# Changing a minibinder against a MORN repeat protein

The target is a MORN repeat protein from Rhodobacterales.

Target sequence: MRALVLTALLAATPALAETPLSAAEFERIVTGRTLSYASSGGEYGAEEYFEGRRVRWSYLDGDCAEGRWYEAGEQICFVYDTIPEVQCWTFYQRDGRLLAKFENDPGVTELYETSRRDGPLICLGPEVGV

Starting binder sequence: DEEQERKILRARELLQELAELIAEAEPRLAESGHVDHDDRREVIELYKEVRRELKELAEEDPDSEEVQELKEMYKRLRQMIIQLFRRSQQNQ

Predicted structure:
Amino acid sequence: MRALVLTALLAATPALAETPLSAAEFERIVTGRTLSYASSGGEYGAEEYFEGRRVRWSYLDGDCAEGRWYEAGEQICFVYDTIPEVQCWTFYQRDGRLLAKFENDPGVTELYETSRRDGPLICLGPEVGV
Amino acid sequence: DEEQERKILRARELLQELAELIAEAEPRLAESGHVDHDDRREVIELYKEVRRELKELAEEDPDSEEVQELKEMYKRLRQMIIQLFRRSQQNQ
Repeated sequence: MRALVLTALLAATPALAETPLSAAEFERIVTGRTLSYASSGGEYGAEEYFEGRRVRWSYLDGDCAEGRWYEAGEQICFVYDTIPEVQCWTFYQRDGRLLAKFENDPGVTELYETSRRDGPLICLGPEVGV
Repeated sequence: DEEQERKILRARELLQELAELIAEAEPRLAESGHVDHDDRREVIELYKEVRRELKELAEEDPDSEEVQELKEMYKRLRQMIIQLFRRSQQNQ
């Protein structure tokens, strides 16, 4: 008797390339909210989003940076008054939360939305003596 | 010199008052899960006054040992305020 061994081929579905959120989709999601973000290293910062594409960023150290965002192709770029480098990101929505990929140095930084709040950031100004 | 001493005494008094406000807000946060509006306003307003006074002192006499002691107290209270408000936001 020859035993027929049926090898079930588990077809691995190819991972579909995700399309970044458009600026209109991104604006609709974030405007009027404060979103906290984490990296693989833990809590990273929070962004407060205002009407007119204005933003306020904090690394959660009591200091805040005022800025704005704009659309650049598939990217959302941020300019802050106190940070000289323009920062560009692609945004994705996964399981109802934002994922952001840093595009100035791809593959280095990814941020994951951890919470959505309507309250303002804590802005105490720079620490005296630093 | 006498004016410097008055500013140091005022800054110390403000820092002590700020510490009291933080301590008073802590049990309300623990019970309710958020920092109420009055606590937030009072803490932030007093913190900004402390920061202004201490910045002036540090610019006028950066090597003063007493000014450095006040700066260390200020740094500790600043961190306590940040943590207090972070805990409030995490509960929302």

All structures and shifts in binding described here are computed, and none has been checked by experiment.

## Helices 2 and 3 and a binder loop

What happens when the starting binder takes K55W and R86L?

Prediction: Predicted binding is weaker. Originally, binder K55 on helix 2 rests against target V128, and binder R86 on helix 3 forms a salt bridge with target E43. Leucine cannot pair with that charge, a plausible cost, but the mutant has no reliable placement and neither change is isolated.

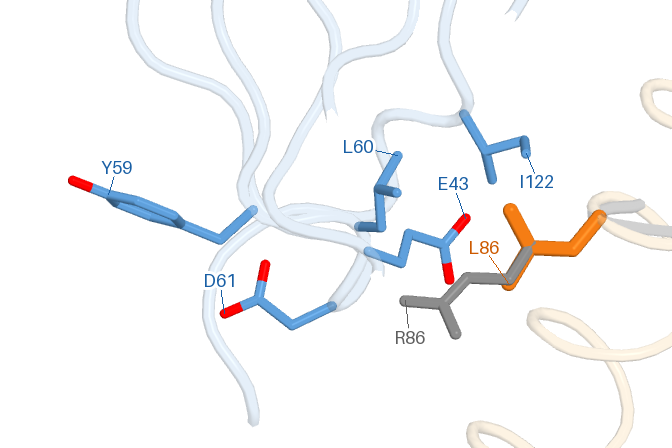
R86L laid onto the earlier design's pose near target E43, Y59, L60, D61 and I122, with the old side chain gray, the new one orange and target residues blue. Each close-up shows one of several predicted models, with close polar atoms joined by dashes; some don't hold up in repeat predictions, and the text doesn't count them.

How does the starting design respond to R40N with I82A?

Prediction: It comes out far behind in the prediction. Binder R40 lies against target P120, while binder I82 meets target D61, G62 and L124. Both replacements are shorter and may leave these surfaces uncovered, though the new arrangement is uncertain.

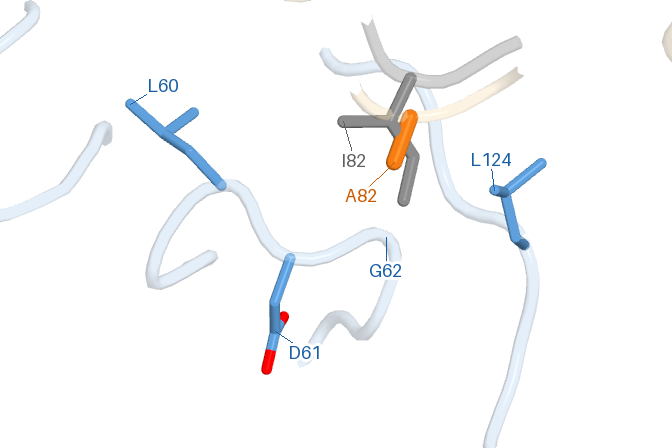
I82A beside target L60, D61, G62 and L124.

What about L54F, K71Q and R78K together?

Prediction: The combination is computed to be unfavorable. Binder L54 and K71 only graze the target's tail, whereas binder R78 hydrogen-bonds to the backbone of target D61 and G125. Lysine lacks arginine's broad, branched group of donors and might not span those sites. Without a dependable model of this complex, the other changes remain suspects too.

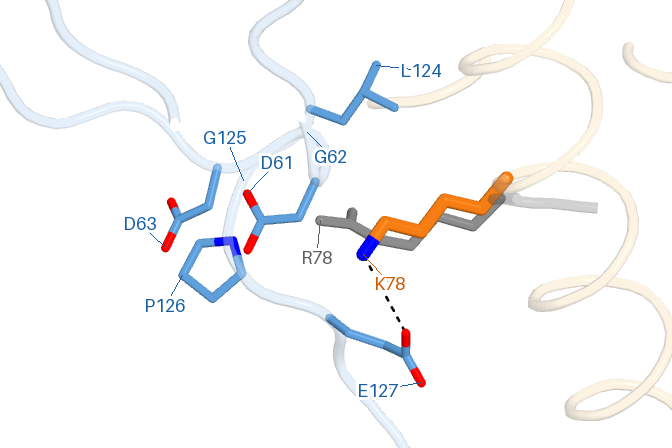
R78K among target D61, G62, D63 and L124 through E127.

Does H34D, in a binder loop, make a difference?

Prediction: Predicted binding is about the same. Neither histidine nor aspartate keeps a lasting contact with the target, which probably explains the tolerance. Binder Q89 gains a contact with target I122, but the change is not kept.

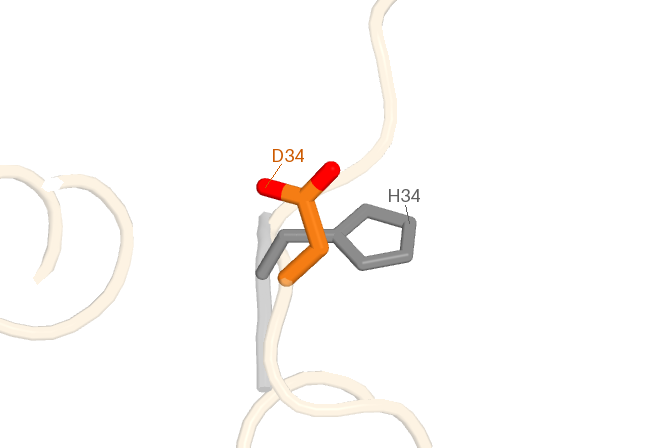
H34D, with no target residue close enough to be drawn.

What does K55R do on helix 2?

Prediction: The mutant comes out roughly level with the starting design, which remains the best design so far. Lysine sits against target V128, while arginine just brushes it. This suggests that a snug fit from binder position 55 is not essential.

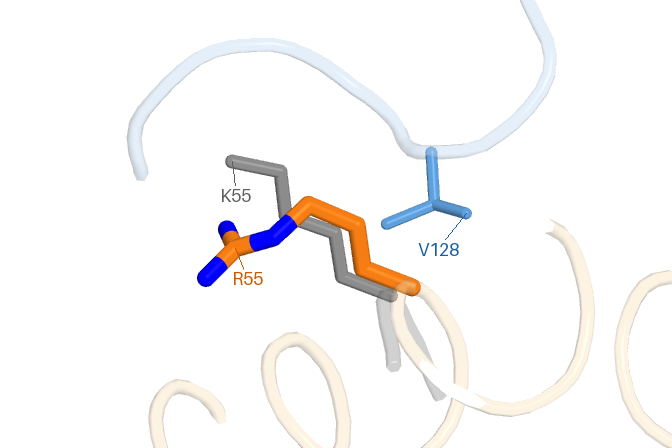
K55R next to target V128.

## Helix 3 opposite target L60, I122 and L124

How do I81T, F85S and Q90S fare?

Prediction: They fall behind in the prediction. Binder I81 and F85 cover target L124 and I122 respectively, while binder Q90 hardly reaches target R117. Small polar side chains would presumably cover the two hydrophobic residues less well, although the mutant cannot be placed with confidence.

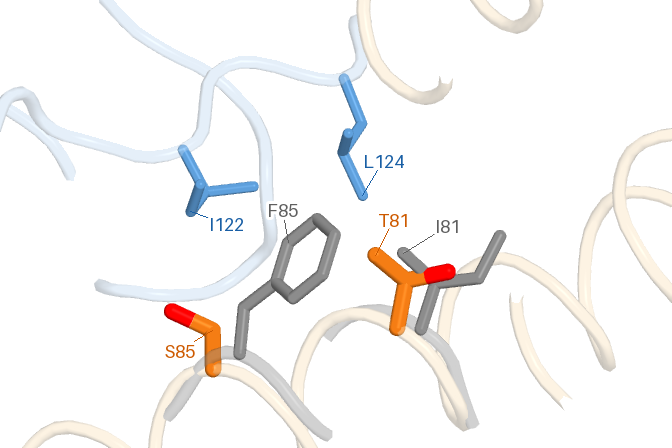
I81T and F85S opposite target I122 and L124.

And F85Q alone?

Prediction: Predicted binding is stronger, making this the best design so far. Glutamine retains phenylalanine's contact with target I122, adds a hydrogen bond to its backbone and reaches target L60. Binder R40 and I44 also settle against target I122, while binder Q89 loses its bond to the backbone of target P120. The likely advantage is a side chain long enough to make contact, with an amide tip that can satisfy exposed backbone.

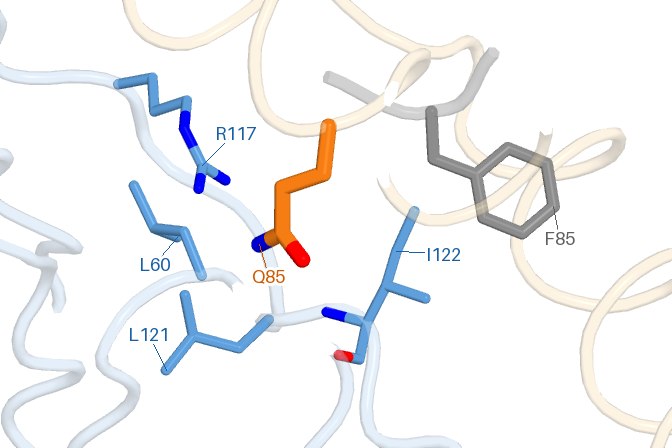
F85Q with target L60, R117, L121 and I122.

With Q85 in place, what follows from R78Q, Q85W and R86N?

Prediction: This set is computed to be strongly unfavorable. Beforehand, binder R78, Q85 and R86 bond to the backbone of target G125, I122 and L60 respectively, and the arginines form salt bridges with target E127 and E43. Shorter, neutral replacements cannot keep those bridges, and tryptophan may be too bulky. These are inferences, since no trustworthy bound structure emerges.

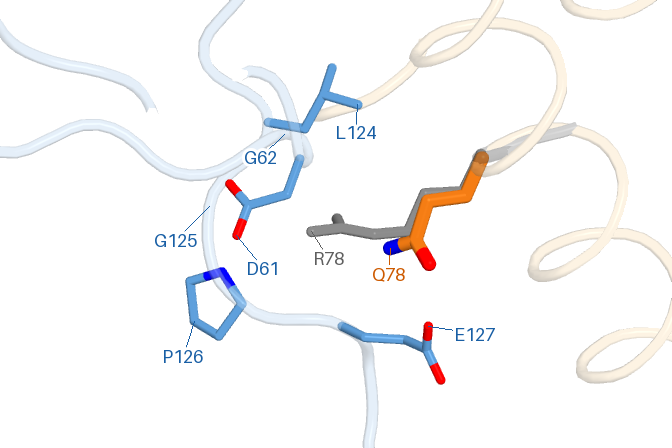
R78Q laid onto the earlier design's pose near target D61, G62 and L124 through E127.

## Along the target's tail, from P120 to G129

What is the effect of R40S with K55W?

Prediction: Predicted binding is much weaker. Binder R40 hydrogen-bonds to the backbone of target P120 and L121 and leans on target P120 and I122. Serine keeps only a contact with target P120. Binder W55 meets target V128 more fully than lysine does, but binder K75 loses target E127. The missing backbone bonds are a likely cost, which new contacts from binder H37 and I82 apparently do not offset.

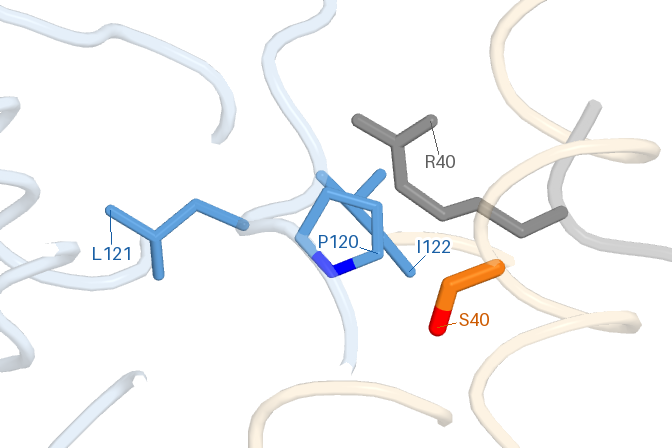
R40S beside target P120, L121 and I122.

Where do R51Y, Q85Y and R86K leave the design?

Prediction: They leave it far behind in the prediction. Binder Y51 still touches target V128, binder Y85 still touches target I122, and binder K86 preserves the salt bridge with target E43. Gone are the old side chains' hydrogen bonds to the backbone of target L124, P126, I122 and L60. Despite some gains elsewhere, surface contact and charge appear to be poor substitutes for these bonds.

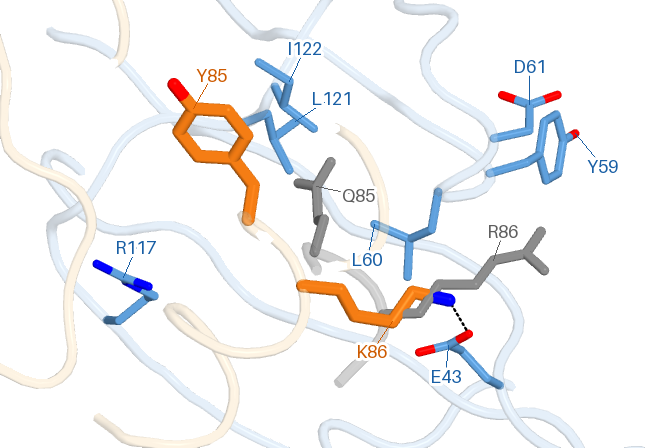
R86K and Q85Y amid target residues including E43, L60 and I122.

Does L54N matter?

Prediction: The change is computed to be roughly neutral and is not carried forward. Binder L54 skims target V128, and asparagine makes no persistent contact. Meanwhile, binder K55 and K71 gain contacts with target V128 and G129 respectively. The leucine seems to contribute little in this design.

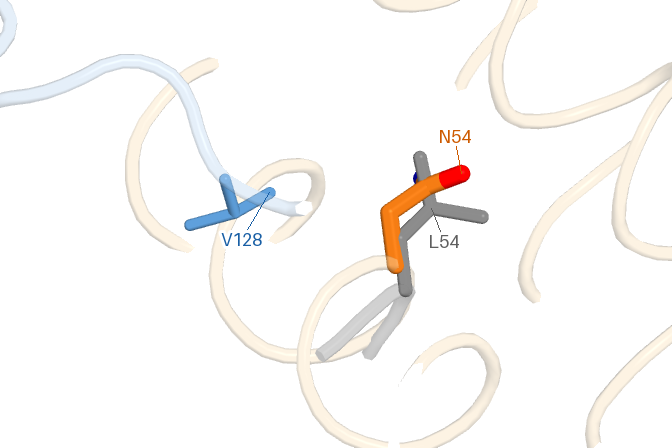
L54N near target V128.

## The target's strands and neighboring loops

What comes of pairing D1S with Q89M?

Prediction: The mutant comes out ahead in the prediction, and both changes join F85Q in the best design so far. Binder position 1 has no steady contact before or after. Binder Q89 rests on target L60, whereas methionine lightly touches target T34, S36, A46, L60, S115 and L121. Its flexible, nonpolar chain may suit this patch, but such faint contacts do not clearly explain the gain, and D1S could contribute.

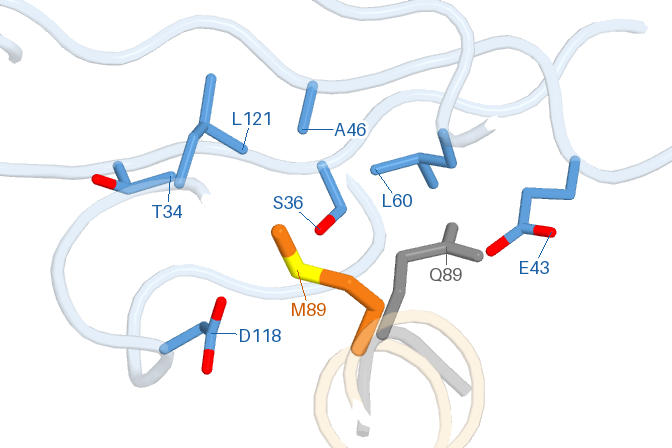
Q89M near target T34, S36, E43, A46, L60, D118 and L121.

How does the binder take Y47P and R78F?

Prediction: Predicted binding becomes far weaker. Binder Y47 and R78 both touch target L124, and the arginine also meets target E127 and bonds to the backbone of target G125. Proline tends to disrupt helices, and phenylalanine's ring cannot supply that bond. Either could be responsible, as the mutant's position on the target is unresolved.

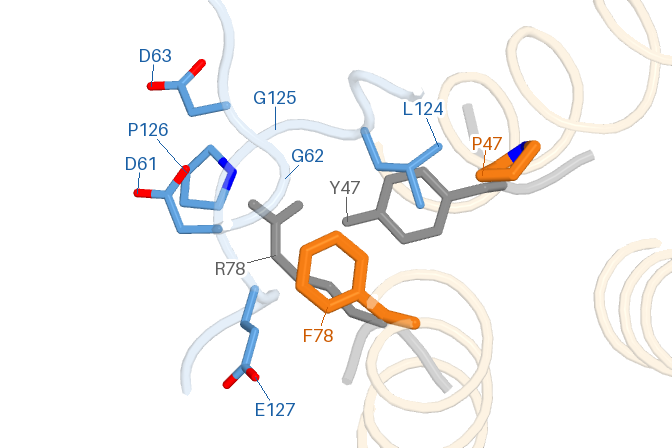
R78F and Y47P with target D61, G62, D63 and L124 through E127.

What if the binder loop carries H34E?

Prediction: Predicted binding is essentially unchanged, and histidine stays. In the best design so far, binder H34 lies against target R117, and glutamate turns this contact into a salt bridge. The attraction may only repay the cost of drawing charged groups away from water.

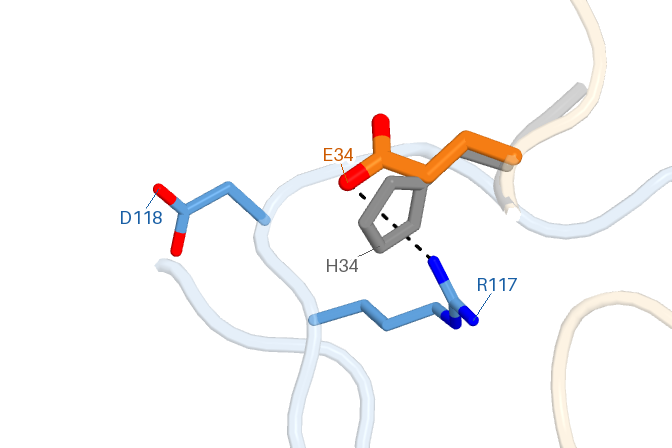
H34E beside target R117 and D118.

## Helix 2 and its neighbors opposite target I122 to V128

What results from R40W, K48D and I81E?

Prediction: Together they are computed to be highly unfavorable. Binder W40 keeps the contacts with target P120 and I122 but lacks arginine's bond to the backbone of target L121. Binder D48 gives up a faint contact with target C123, and binder E81 puts an acidic group against hydrophobic target I122 and L124. Binder R51 also loses its bond to target P126. Lost hydrogen bonds and a poorly accommodated charge may both count.

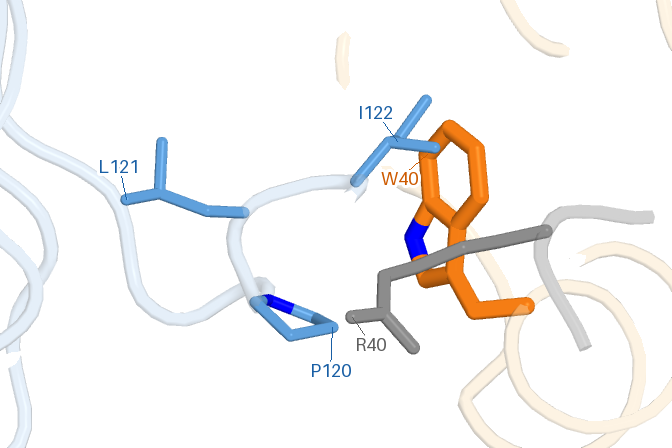
R40W against target P120, L121 and I122.

How do V35I, R51K and A58L compare with the best design so far?

Prediction: They are computed to be favorable, and all three are kept. Binder K51 preserves arginine's bonds to the backbone of target L124 and P126 and its contact with target V128. Binder I35 touches target I122 less than valine does, while binder L58 just reaches target V128 and G129, where alanine has no steady contact. Nearby, binder L54 closes onto target V128, and binder K71 bonds to the backbone of target G129. A closer fit around the tail may explain the gain, though no single change can be credited.

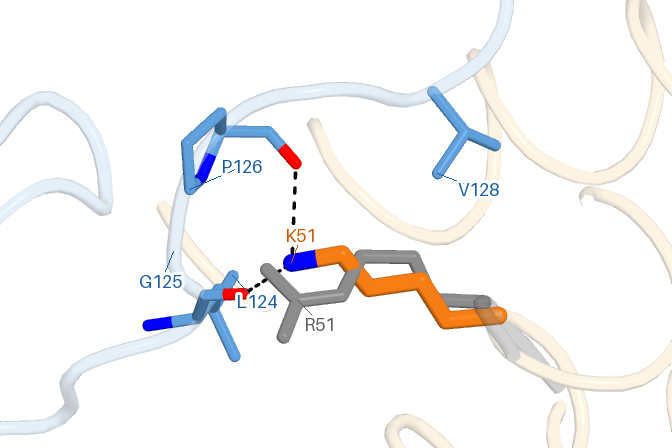
R51K alongside target L124, G125, P126 and V128.

## The whole interface

The best design overall carries D1S, V35I, R51K, A58L, F85Q and Q89M. Its interface is confidently modelled, and its predicted binding is much stronger than that of the starting design.

Final binder sequence: SEEQERKILRARELLQELAELIAEAEPRLAESGHIDHDDRREVIELYKEVKRELKELLEEDPDSEEVQELKEMYKRLRQMIIQLQRRSMQNQ

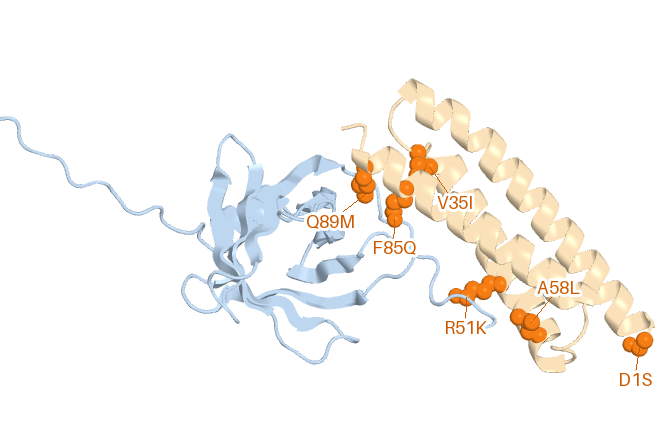
The final complex, with the target pale blue, the binder pale orange and side chains that differ from the start as orange spheres.

The predictions favor a binder that hydrogen-bonds to the backbone of the target's loops while covering their hydrophobic side chains. Binder Q85, bonded to target I122, is the clearest case because its benefit appears with no other change. Long, positively charged donors appear to suit the other bonding sites: binder R40 at target P120, binder K51 or R51 at target L124 and P126, binder K71 at target G129, and binder R78 at target G125. Binder R86 combines a backbone bond to target L60 with a salt bridge to target E43.

Around these bonds, the favored design keeps sizeable nonpolar or aromatic side chains. Binder I44, Y47, L54, Y74 and I81 cover target I122, L124 and V128, and binder I82 lies over target D61 and G62. Binder M89 and L58 may help at the margins, although each arrives with other changes.

The predictions argue against shortening binder R40, I82 or R86, trading backbone-bonding side chains for aromatic rings, making position 81 polar or charged, and putting proline in helix 2. Each of these cautions rests on mutants with several changes. An added salt bridge from binder position 34 brings no clear predicted benefit.